User: The target is a type VI secretion system effector of the Hcp1 family.

Target sequence: MAFDAFLKIDGIPGESLDDKFKDWIEILSYTHGATQATSATASSSGGASSERVNLSDFTVIKYVDKASPKAFESCCKGQHIKEVVLNLNRAGGDKLTYMTITLEEVVISSVTFLGNMPVAGETKEESDLPLEEIKFNFSRIKIAYTQQKRSDGAGGGKVAGGWDRSLNKVYS

Starting antibody Fv, numbered sequentially along each chain: VH: EVQLQQSGAELVKPGASVKLSCTASGFNLTYSDIHWVKQRPEQGLEWIGRILPVADNIKYDPKFQGKATITADTSSNTAYLQLSSLTSEDTAVYYCARGEYFAYWGQGTTLTVSS VL: DIVLTQSQKFMSTSVGDRVSVTCKASQNINTSVAWYQQKPGQSPKALIYSATNRYSGVPDRFTGSGSGTDFTLTISNVQSEDLAEYFCQQDYSYPETFGGGTKLEIK

Here is the predicted structure of the unmutated complex.
Amino acid sequence: MAFDAFLKIDGIPGESLDDKFKDWIEILSYTHGATQATSATASSSGGASSERVNLSDFTVIKYVDKASPKAFESCCKGQHIKEVVLNLNRAGGDKLTYMTITLEEVVISSVTFLGNMPVAGETKEESDLPLEEIKFNFSRIKIAYTQQKRSDGAGGGKVAGGWDRSLNKVYS
Amino acid sequence: EVQLQQSGAELVKPGASVKLSCTASGFNLTYSDIHWVKQRPEQGLEWIGRILPVADNIKYDPKFQGKATITADTSSNTAYLQLSSLTSEDTAVYYCARGEYFAYWGQGTTLTVSS
Amino acid sequence: DIVLTQSQKFMSTSVGDRVSVTCKASQNINTSVAWYQQKPGQSPKALIYSATNRYSGVPDRFTGSGSGTDFTLTISNVQSEDLAEYFCQQDYSYPETFGGGTKLEIK
Repeated sequence: MAFDAFLKIDGIPGESLDDKFKDWIEILSYTHGATQATSATASSSGGASSERVNLSDFTVIKYVDKASPKAFESCCKGQHIKEVVLNLNRAGGDKLTYMTITLEEVVISSVTFLGNMPVAGETKEESDLPLEEIKFNFSRIKIAYTQQKRSDGAGGGKVAGGWDRSLNKVYS
Repeated sequence: EVQLQQSGAELVKPGASVKLSCTASGFNLTYSDIHWVKQRPEQGLEWIGRILPVADNIKYDPKFQGKATITADTSSNTAYLQLSSLTSEDTAVYYCARGEYFAYWGQGTTLTVSS
Repeated sequence: DIVLTQSQKFMSTSVGDRVSVTCKASQNINTSVAWYQQKPGQSPKALIYSATNRYSGVPDRFTGSGSGTDFTLTISNVQSEDLAEYFCQQDYSYPETFGGGTKLEIK
């Protein structure tokens, strides 16, 4: 994939040699979502939302690296992790951050090693290492987006939003 | 060759504000945790807070909420600690430190609040 | 807040001895403890992270142990340059906190 992403798990260093993200974990993909049920019996003022948001676990896919044994142990122990940060860089030569996702009060809820599936006639040269999937359960999430600077010198603002599951309220 | 260079000693009057600086060299401050720590001889070390500039994420000890403001200027590779409404209790040495386990510390800035 | 208690404020020892500095957490913090050395007039210096791991350049005579609530920094074969104050610190949860410190004196 063309997308350049780095993950920091407090207490579990990775193998990145990137100048900016040294010792972060290089990841291939991530998924997360939030859904809100809406009531069909909402008032005449339109849809109403009185129910708690449903937040899925945060999921990443990565190659196995030195973080893998510690992530596995952490999952088995139900270990509390203070913070996990995902950093997403813009495609292109400058590799500037466009989004960060911060998870707080985290437990690694799942670690799954994904072995090679033989594909007829194909060999994965870079992928002698297996992949793994890691899922994170969390109490708070913050998403911060950084606007791209314009050539005329304008731009470069940040926009953030977040949620606290345990208190069921906005978090920032 | 990671270094954190802090601003010089300050002598200020009660009620004033002060802004202490911590300039990073050998790494890009934008992508690092920068912590601020207060030290008084009889009180030991107190964690004030931390900033991770890339994530726009700032955390404070509740005791310093309203007293301290942590900021960073990524263009100058510098973190700041602003302290407001100074009292004699704010007289201390203030350190900045980099990283999850405070592997790198600045040299400290002595702040004296005296009438 | 997680309180870290270093019950021994002062300790006195001799060169060549073994000394142990203790730190007790008010709740289980797994291995999320670091140890720092501060010599007079200097900034703190990191010794141990994650309860047991030495930072690069830290002599083998410094060892960390413990998990849960009870943590120990052991200095074997104490040297005269080990005259310092020693602090434990937790980064298990915000706010991060420090122990009160233990001053090691060399006779």

Advisor: All structures and binding effects here are computed predictions, not measurements.

User: What do VH V54L, VH N57Q and VL Y94D do?

Advisor: Together they are predicted to diminish binding. In CDR-H2, VH L54 keeps target T97 and T100 and also reaches W24 and N87, while VH Q57 hydrogen bonds to target E104 as well as E83. In CDR-L3, VL D94 trades a hydrogen bond to target E83 for a salt bridge with K82. However, VH L52 and A55 lose their packing against target V85 and T100, so the longer side chains may displace the loop.

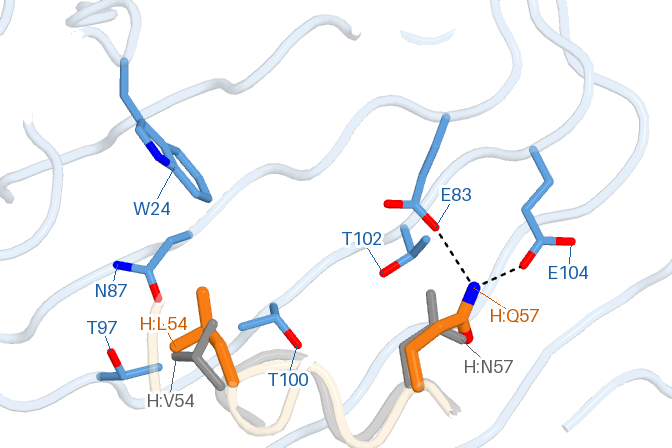
VH V54L and N57Q near target W24, E83, T100 and E104, with old side chains gray, new ones orange and target residues blue. Throughout, dashed lines are the polar contacts of just the one model drawn; the discussion ignores those that don't recur across predictions.

User: What about VH L52I, VH A55G and VL Y92W?

Advisor: This variant is predicted to diminish binding sharply. In the parent sequence, these positions rest against target V85, T100 and H80, respectively. No reliable complex emerges for the variant, so contacts cannot explain the loss.

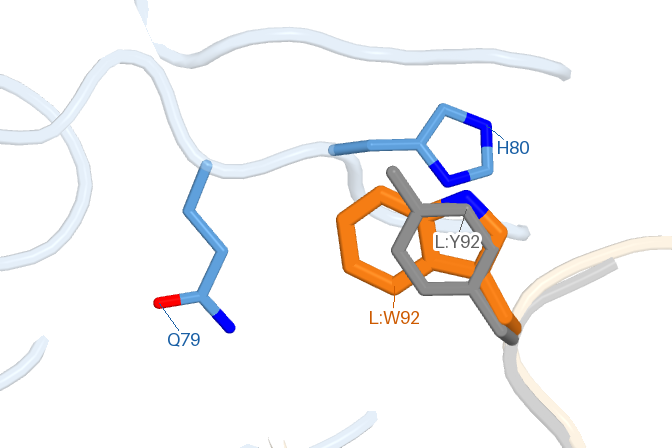
VL Y92W beside target Q79 and H80.

User: And VH Y31N, L52F and E100L?

Advisor: Predicted binding is greatly diminished. The edits replace the CDR-H1 ring lying against target K20 and F21, the leucine on target V85, and the CDR-H3 glutamate that hydrogen bonds to the backbone of target G11. Where the new side chains sit is uncertain.

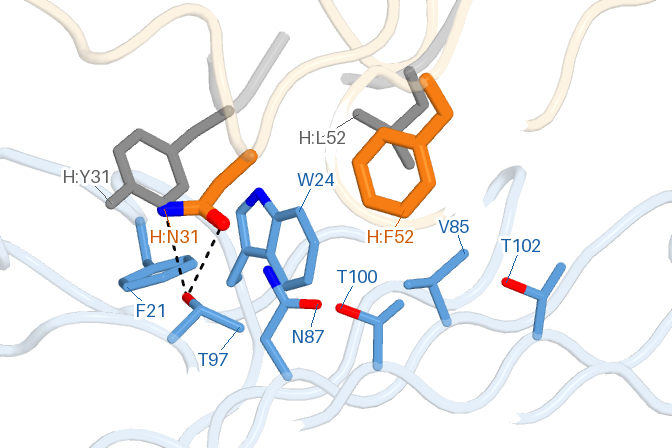
VH Y31N and L52F near target F21, W24 and V85.

User: How do VH E100T and VL E96Q fare?

Advisor: The pair is predicted to diminish binding. VH T100 still touches target D10 and removes a like-charge pairing there, but loses the bond to target G11, and VH D33 now lies near that same aspartate. Neutral VL Q96 only grazes target K82, where glutamate forms a salt bridge. The lost polar contacts plausibly outweigh any relief from repulsion.

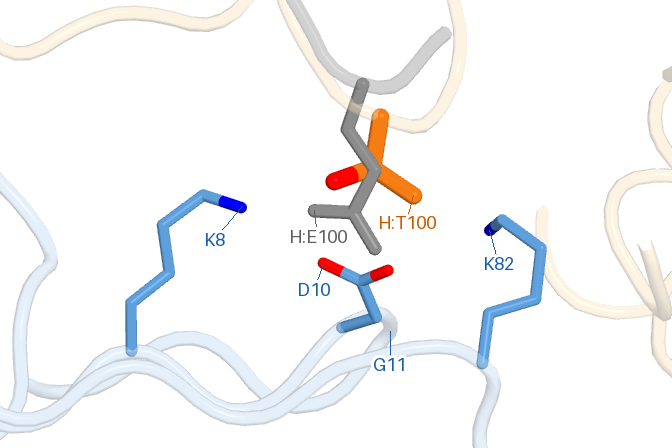
VH E100T with target K8, D10, G11 and K82.

User: What happens with VH V54A and E100D?

Advisor: They are predicted to diminish binding severely. Both shorten side chains that reach the target in the parent sequence, the valine at target T97 and T100 and the glutamate at target D10 and G11. Lost reach could matter, but the variant cannot be placed well enough to tell.

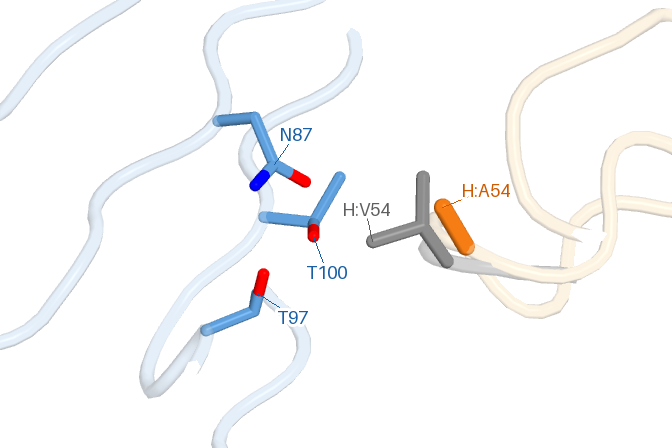
VH V54A near target N87, T97 and T100.

User: What about VH N28D, N57K and E100D?

Advisor: This combination is predicted to diminish binding. VH D28 brushes target K20, where asparagine has no steady contact. VH K57 replaces a hydrogen bond to target E83 with salt bridges to E83 and E104, and VH D100 leaves target D10 and G11 to pair with K8. VL Y94 also loses its bond to target E83. The contacts do not clearly explain the decline, but extra salt bridges evidently guarantee no gain.

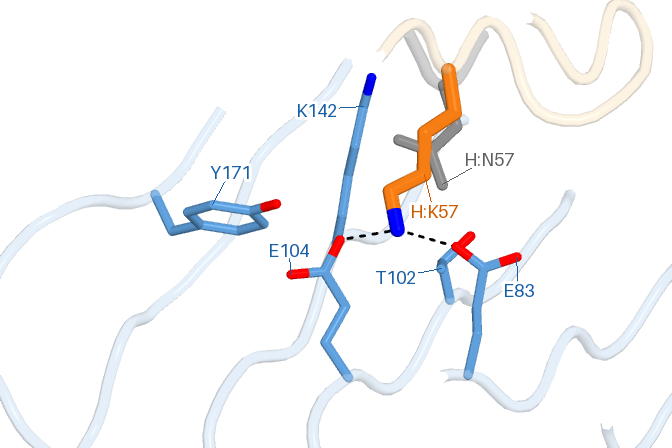
VH N57K among target E83, T102, E104 and K142.

User: And VH L52V with VL S93F?

Advisor: Binding is predicted to diminish steeply. Valine shortens the side chain facing target V85, while phenylalanine adds bulk where serine skims target H80 and K82. Without a dependable model of the complex, neither edit can be singled out.

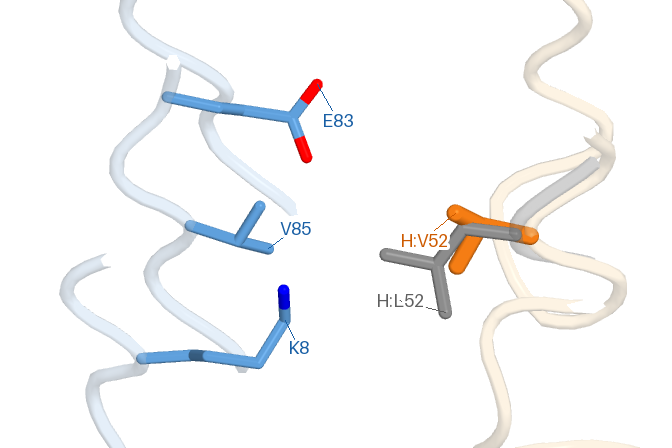
VH L52V, overlaid on the parent's pose, near target K8, E83 and V85.

User: What comes of VH D33E, A55G and K59L?

Advisor: These are predicted to diminish binding greatly. In the parent sequence, VH D33 pairs with target K8, VH A55 touches target T100, and VH K59 bonds to target E104 and Y171. Leucine cannot make those polar bonds, and glycine may loosen the loop, though the variant's placement is unresolved.

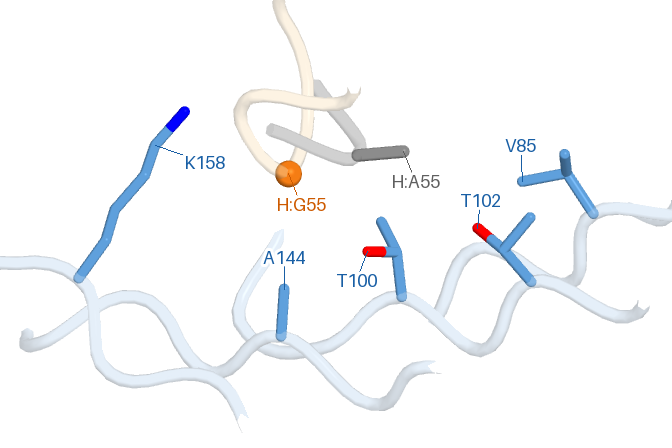
VH A55G, overlaid on the parent's pose, near target T100, T102 and K158.

User: How about VL N30E and Y94F?

Advisor: This pair is predicted to boost binding, and the variant becomes the parent sequence. In CDR-L1, VL E30 turns a glancing contact with target Q79 and H80 into packing, plus a hydrogen bond to the H80 backbone. VL F94 loses the hydroxyl that bonds to target E83 but keeps its ring against K82. VH E100 also gains a salt bridge with target K8. The closer CDR-L1 fit may help, although the edits are not tested separately.

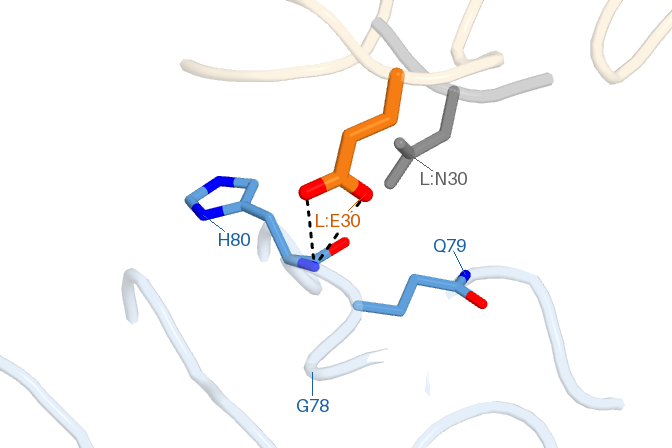
VL N30E beside target G78, Q79 and H80.

User: What do VH Y31I, R50M and N57E do?

Advisor: They are predicted to diminish binding drastically, and no trustworthy pose emerges. The ring on target K20 and F21 is removed, methionine cannot reproduce the VH R50 salt bridge with target E83, and an acid replaces the asparagine bonded to that same glutamate. A charge mismatch is one plausible cause.

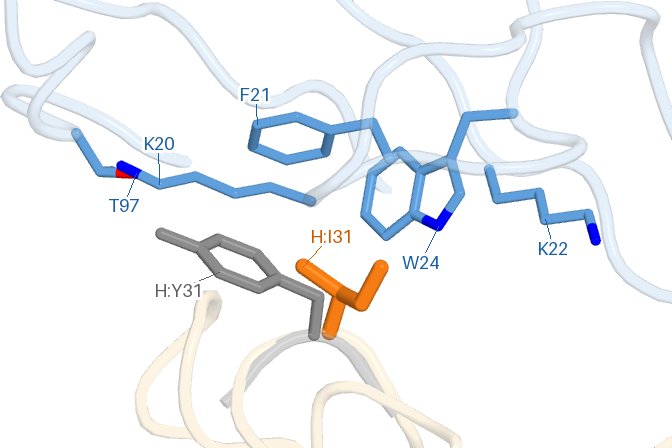
VH Y31I, overlaid on the parent's pose, near target K20, F21 and W24.

User: And VH E100Y with VL S93D and E96L?

Advisor: Predicted binding is diminished. VH Y100 lies against target D10 and G11 but gives up the K8 salt bridge and the G11 hydrogen bond. VL L96 touches target K82 without pairing with its charge, and the backbone of VL D91 loses its bond to that lysine. VL D93 puts an acid near target E105, which serine only grazes. Packing seems a poor substitute for the lost polar bonds.

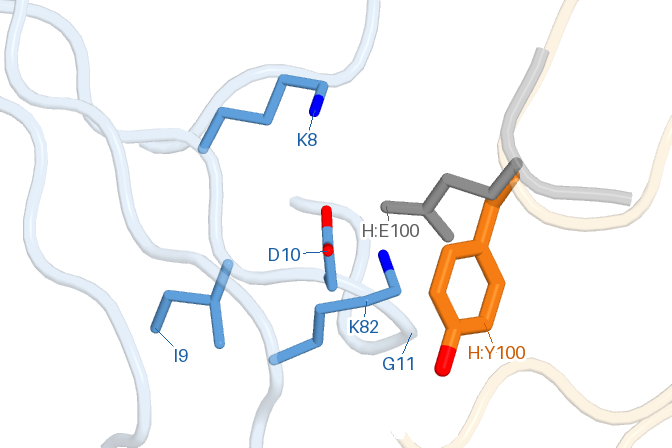
VH E100Y with target K8, D10, G11 and K82.

User: What about VH Y31L with L52F?

Advisor: The two are predicted to diminish binding strongly. VH L31 keeps target K20 but loses F21. VH F52 spreads beyond target V85 to K8 and W24, while VH V54 and A55 come away from target T97 and T100. This suggests that the larger ring disturbs how CDR-H2 sits, and the lost aromatic contact may add to the cost.

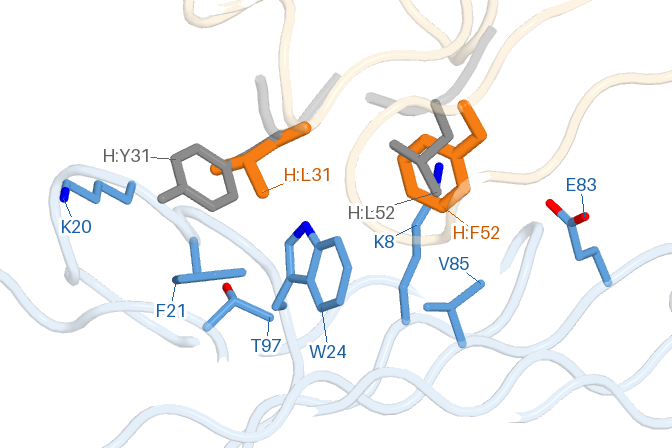
VH Y31L and L52F among target K8, K20, F21, W24 and V85.

User: How do VH S32T, VH E100Y and VL E96L fare?

Advisor: This variant is predicted to diminish binding. VH position 32 makes no steady contact before or after. The other two edits again exchange salt bridges to target K8 and K82 for packing, and VL D91 again loses its bond. Since the decline recurs without VL S93D, the shared pair is the likelier cause.

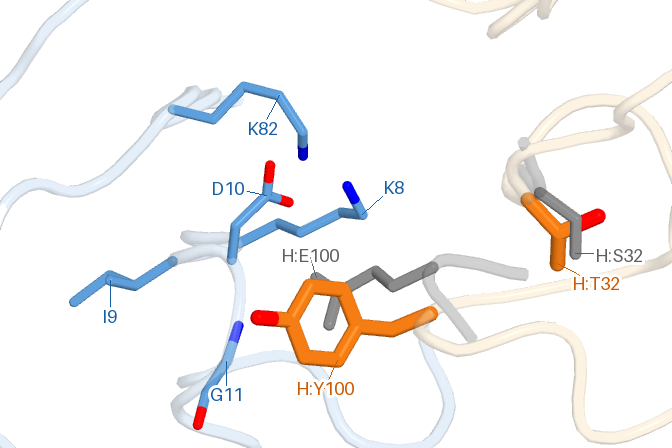
VH E100Y and S32T, shown with target K8, D10, G11 and K82.

User: What happens with VH N57T, VH Y101R and VL S93D?

Advisor: They are predicted to boost binding, and all three join the parent sequence. VH T57 exchanges the hydrogen bond to target E83 for packing against T102, which may suit threonine's methyl group. VH R101 has no steady contact, where tyrosine brushes target G11. Unlike the serine, VL D93 packs against and hydrogen bonds to target H80, despite the nearby acid E105. Elsewhere, VH D56 gains a salt bridge with target K142 and the VH P53 backbone bonds to target K158, while VH E100 loses its bridge to target K8. Better seating of CDR-H2 and CDR-L3 could explain the gain.

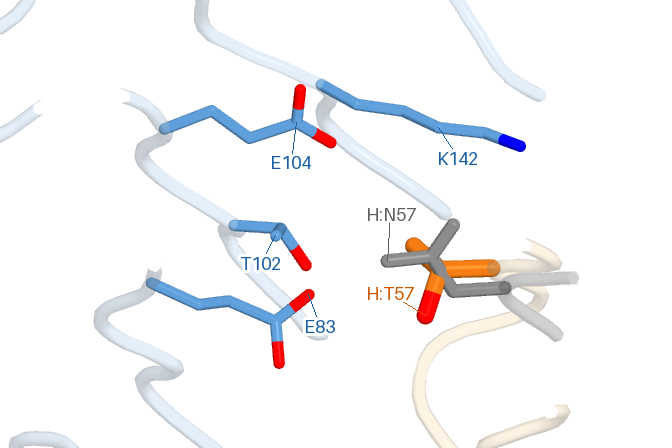
VH N57T near target E83, T102, E104 and K142.

User: And VH E100D with VL E30Q?

Advisor: Predicted binding is essentially unchanged, so the parent sequence stays. VH D100 withdraws from the like charge of target D10. VL E30, which in this parent forms a salt bridge with target K77, gives way to a glutamine that hydrogen bonds to target Q79 and the G78 and H80 backbones. The newly gained bonds to target K142 and K158 disappear, so gains and losses may cancel.

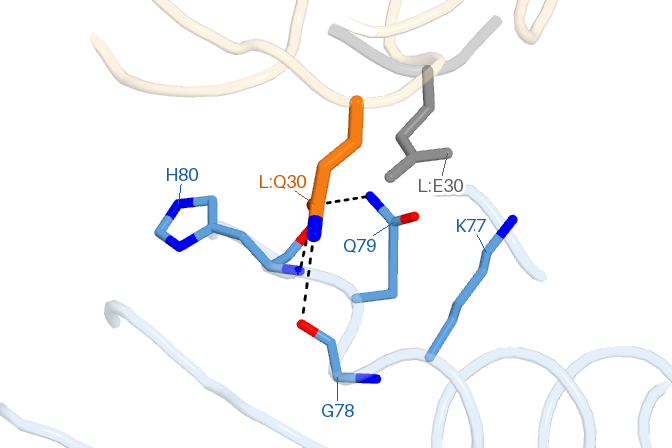
VL E30Q beside target K77, G78, Q79 and H80.

User: Which design is best overall?

Advisor: The one carrying VH N57T and Y101R with VL N30E, S93D and Y94F, which together are predicted to boost binding greatly over the start.

Its sequence is: VH: EVQLQQSGAELVKPGASVKLSCTASGFNLTYSDIHWVKQRPEQGLEWIGRILPVADTIKYDPKFQGKATITADTSSNTAYLQLSSLTSEDTAVYYCARGERFAYWGQGTTLTVSS VL: DIVLTQSQKFMSTSVGDRVSVTCKASQNIETSVAWYQQKPGQSPKALIYSATNRYSGVPDRFTGSGSGTDFTLTISNVQSEDLAEYFCQQDYDFPETFGGGTKLEIK

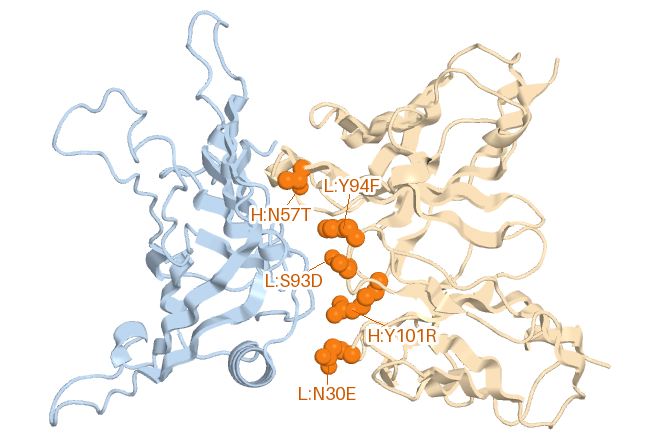
The whole final complex, with the target pale blue, the binder pale orange and side chains that differ from the start as orange spheres.

User: What does this target want from a binder?

Advisor: Every variant combines edits, so preferences at single positions are inferences. The predictions favor complementary charges: acids at VH 33 and VL 96 for target K8 and K82, another at VH 56 for target K142, and bases at VH 50 and 59 for target E83 and E104.

For packing, they favor VH Y31 against target K20 and F21 and VH L52 against target V85, as every variant altering either greatly diminishes predicted binding. Compact VH V54 and T57 suit target T97 and T102, and a ring at VL 94 suits target K82. Around target Q79 and H80, polar side chains do well: glutamate or perhaps glutamine at VL 30, and aspartate at VL 93.

The predictions argue against resizing VH L52 or V54, placing glycine at VH 55, neutralizing VH E100 and VL E96 together, or adding contacts with bulk that may unseat CDR-H2.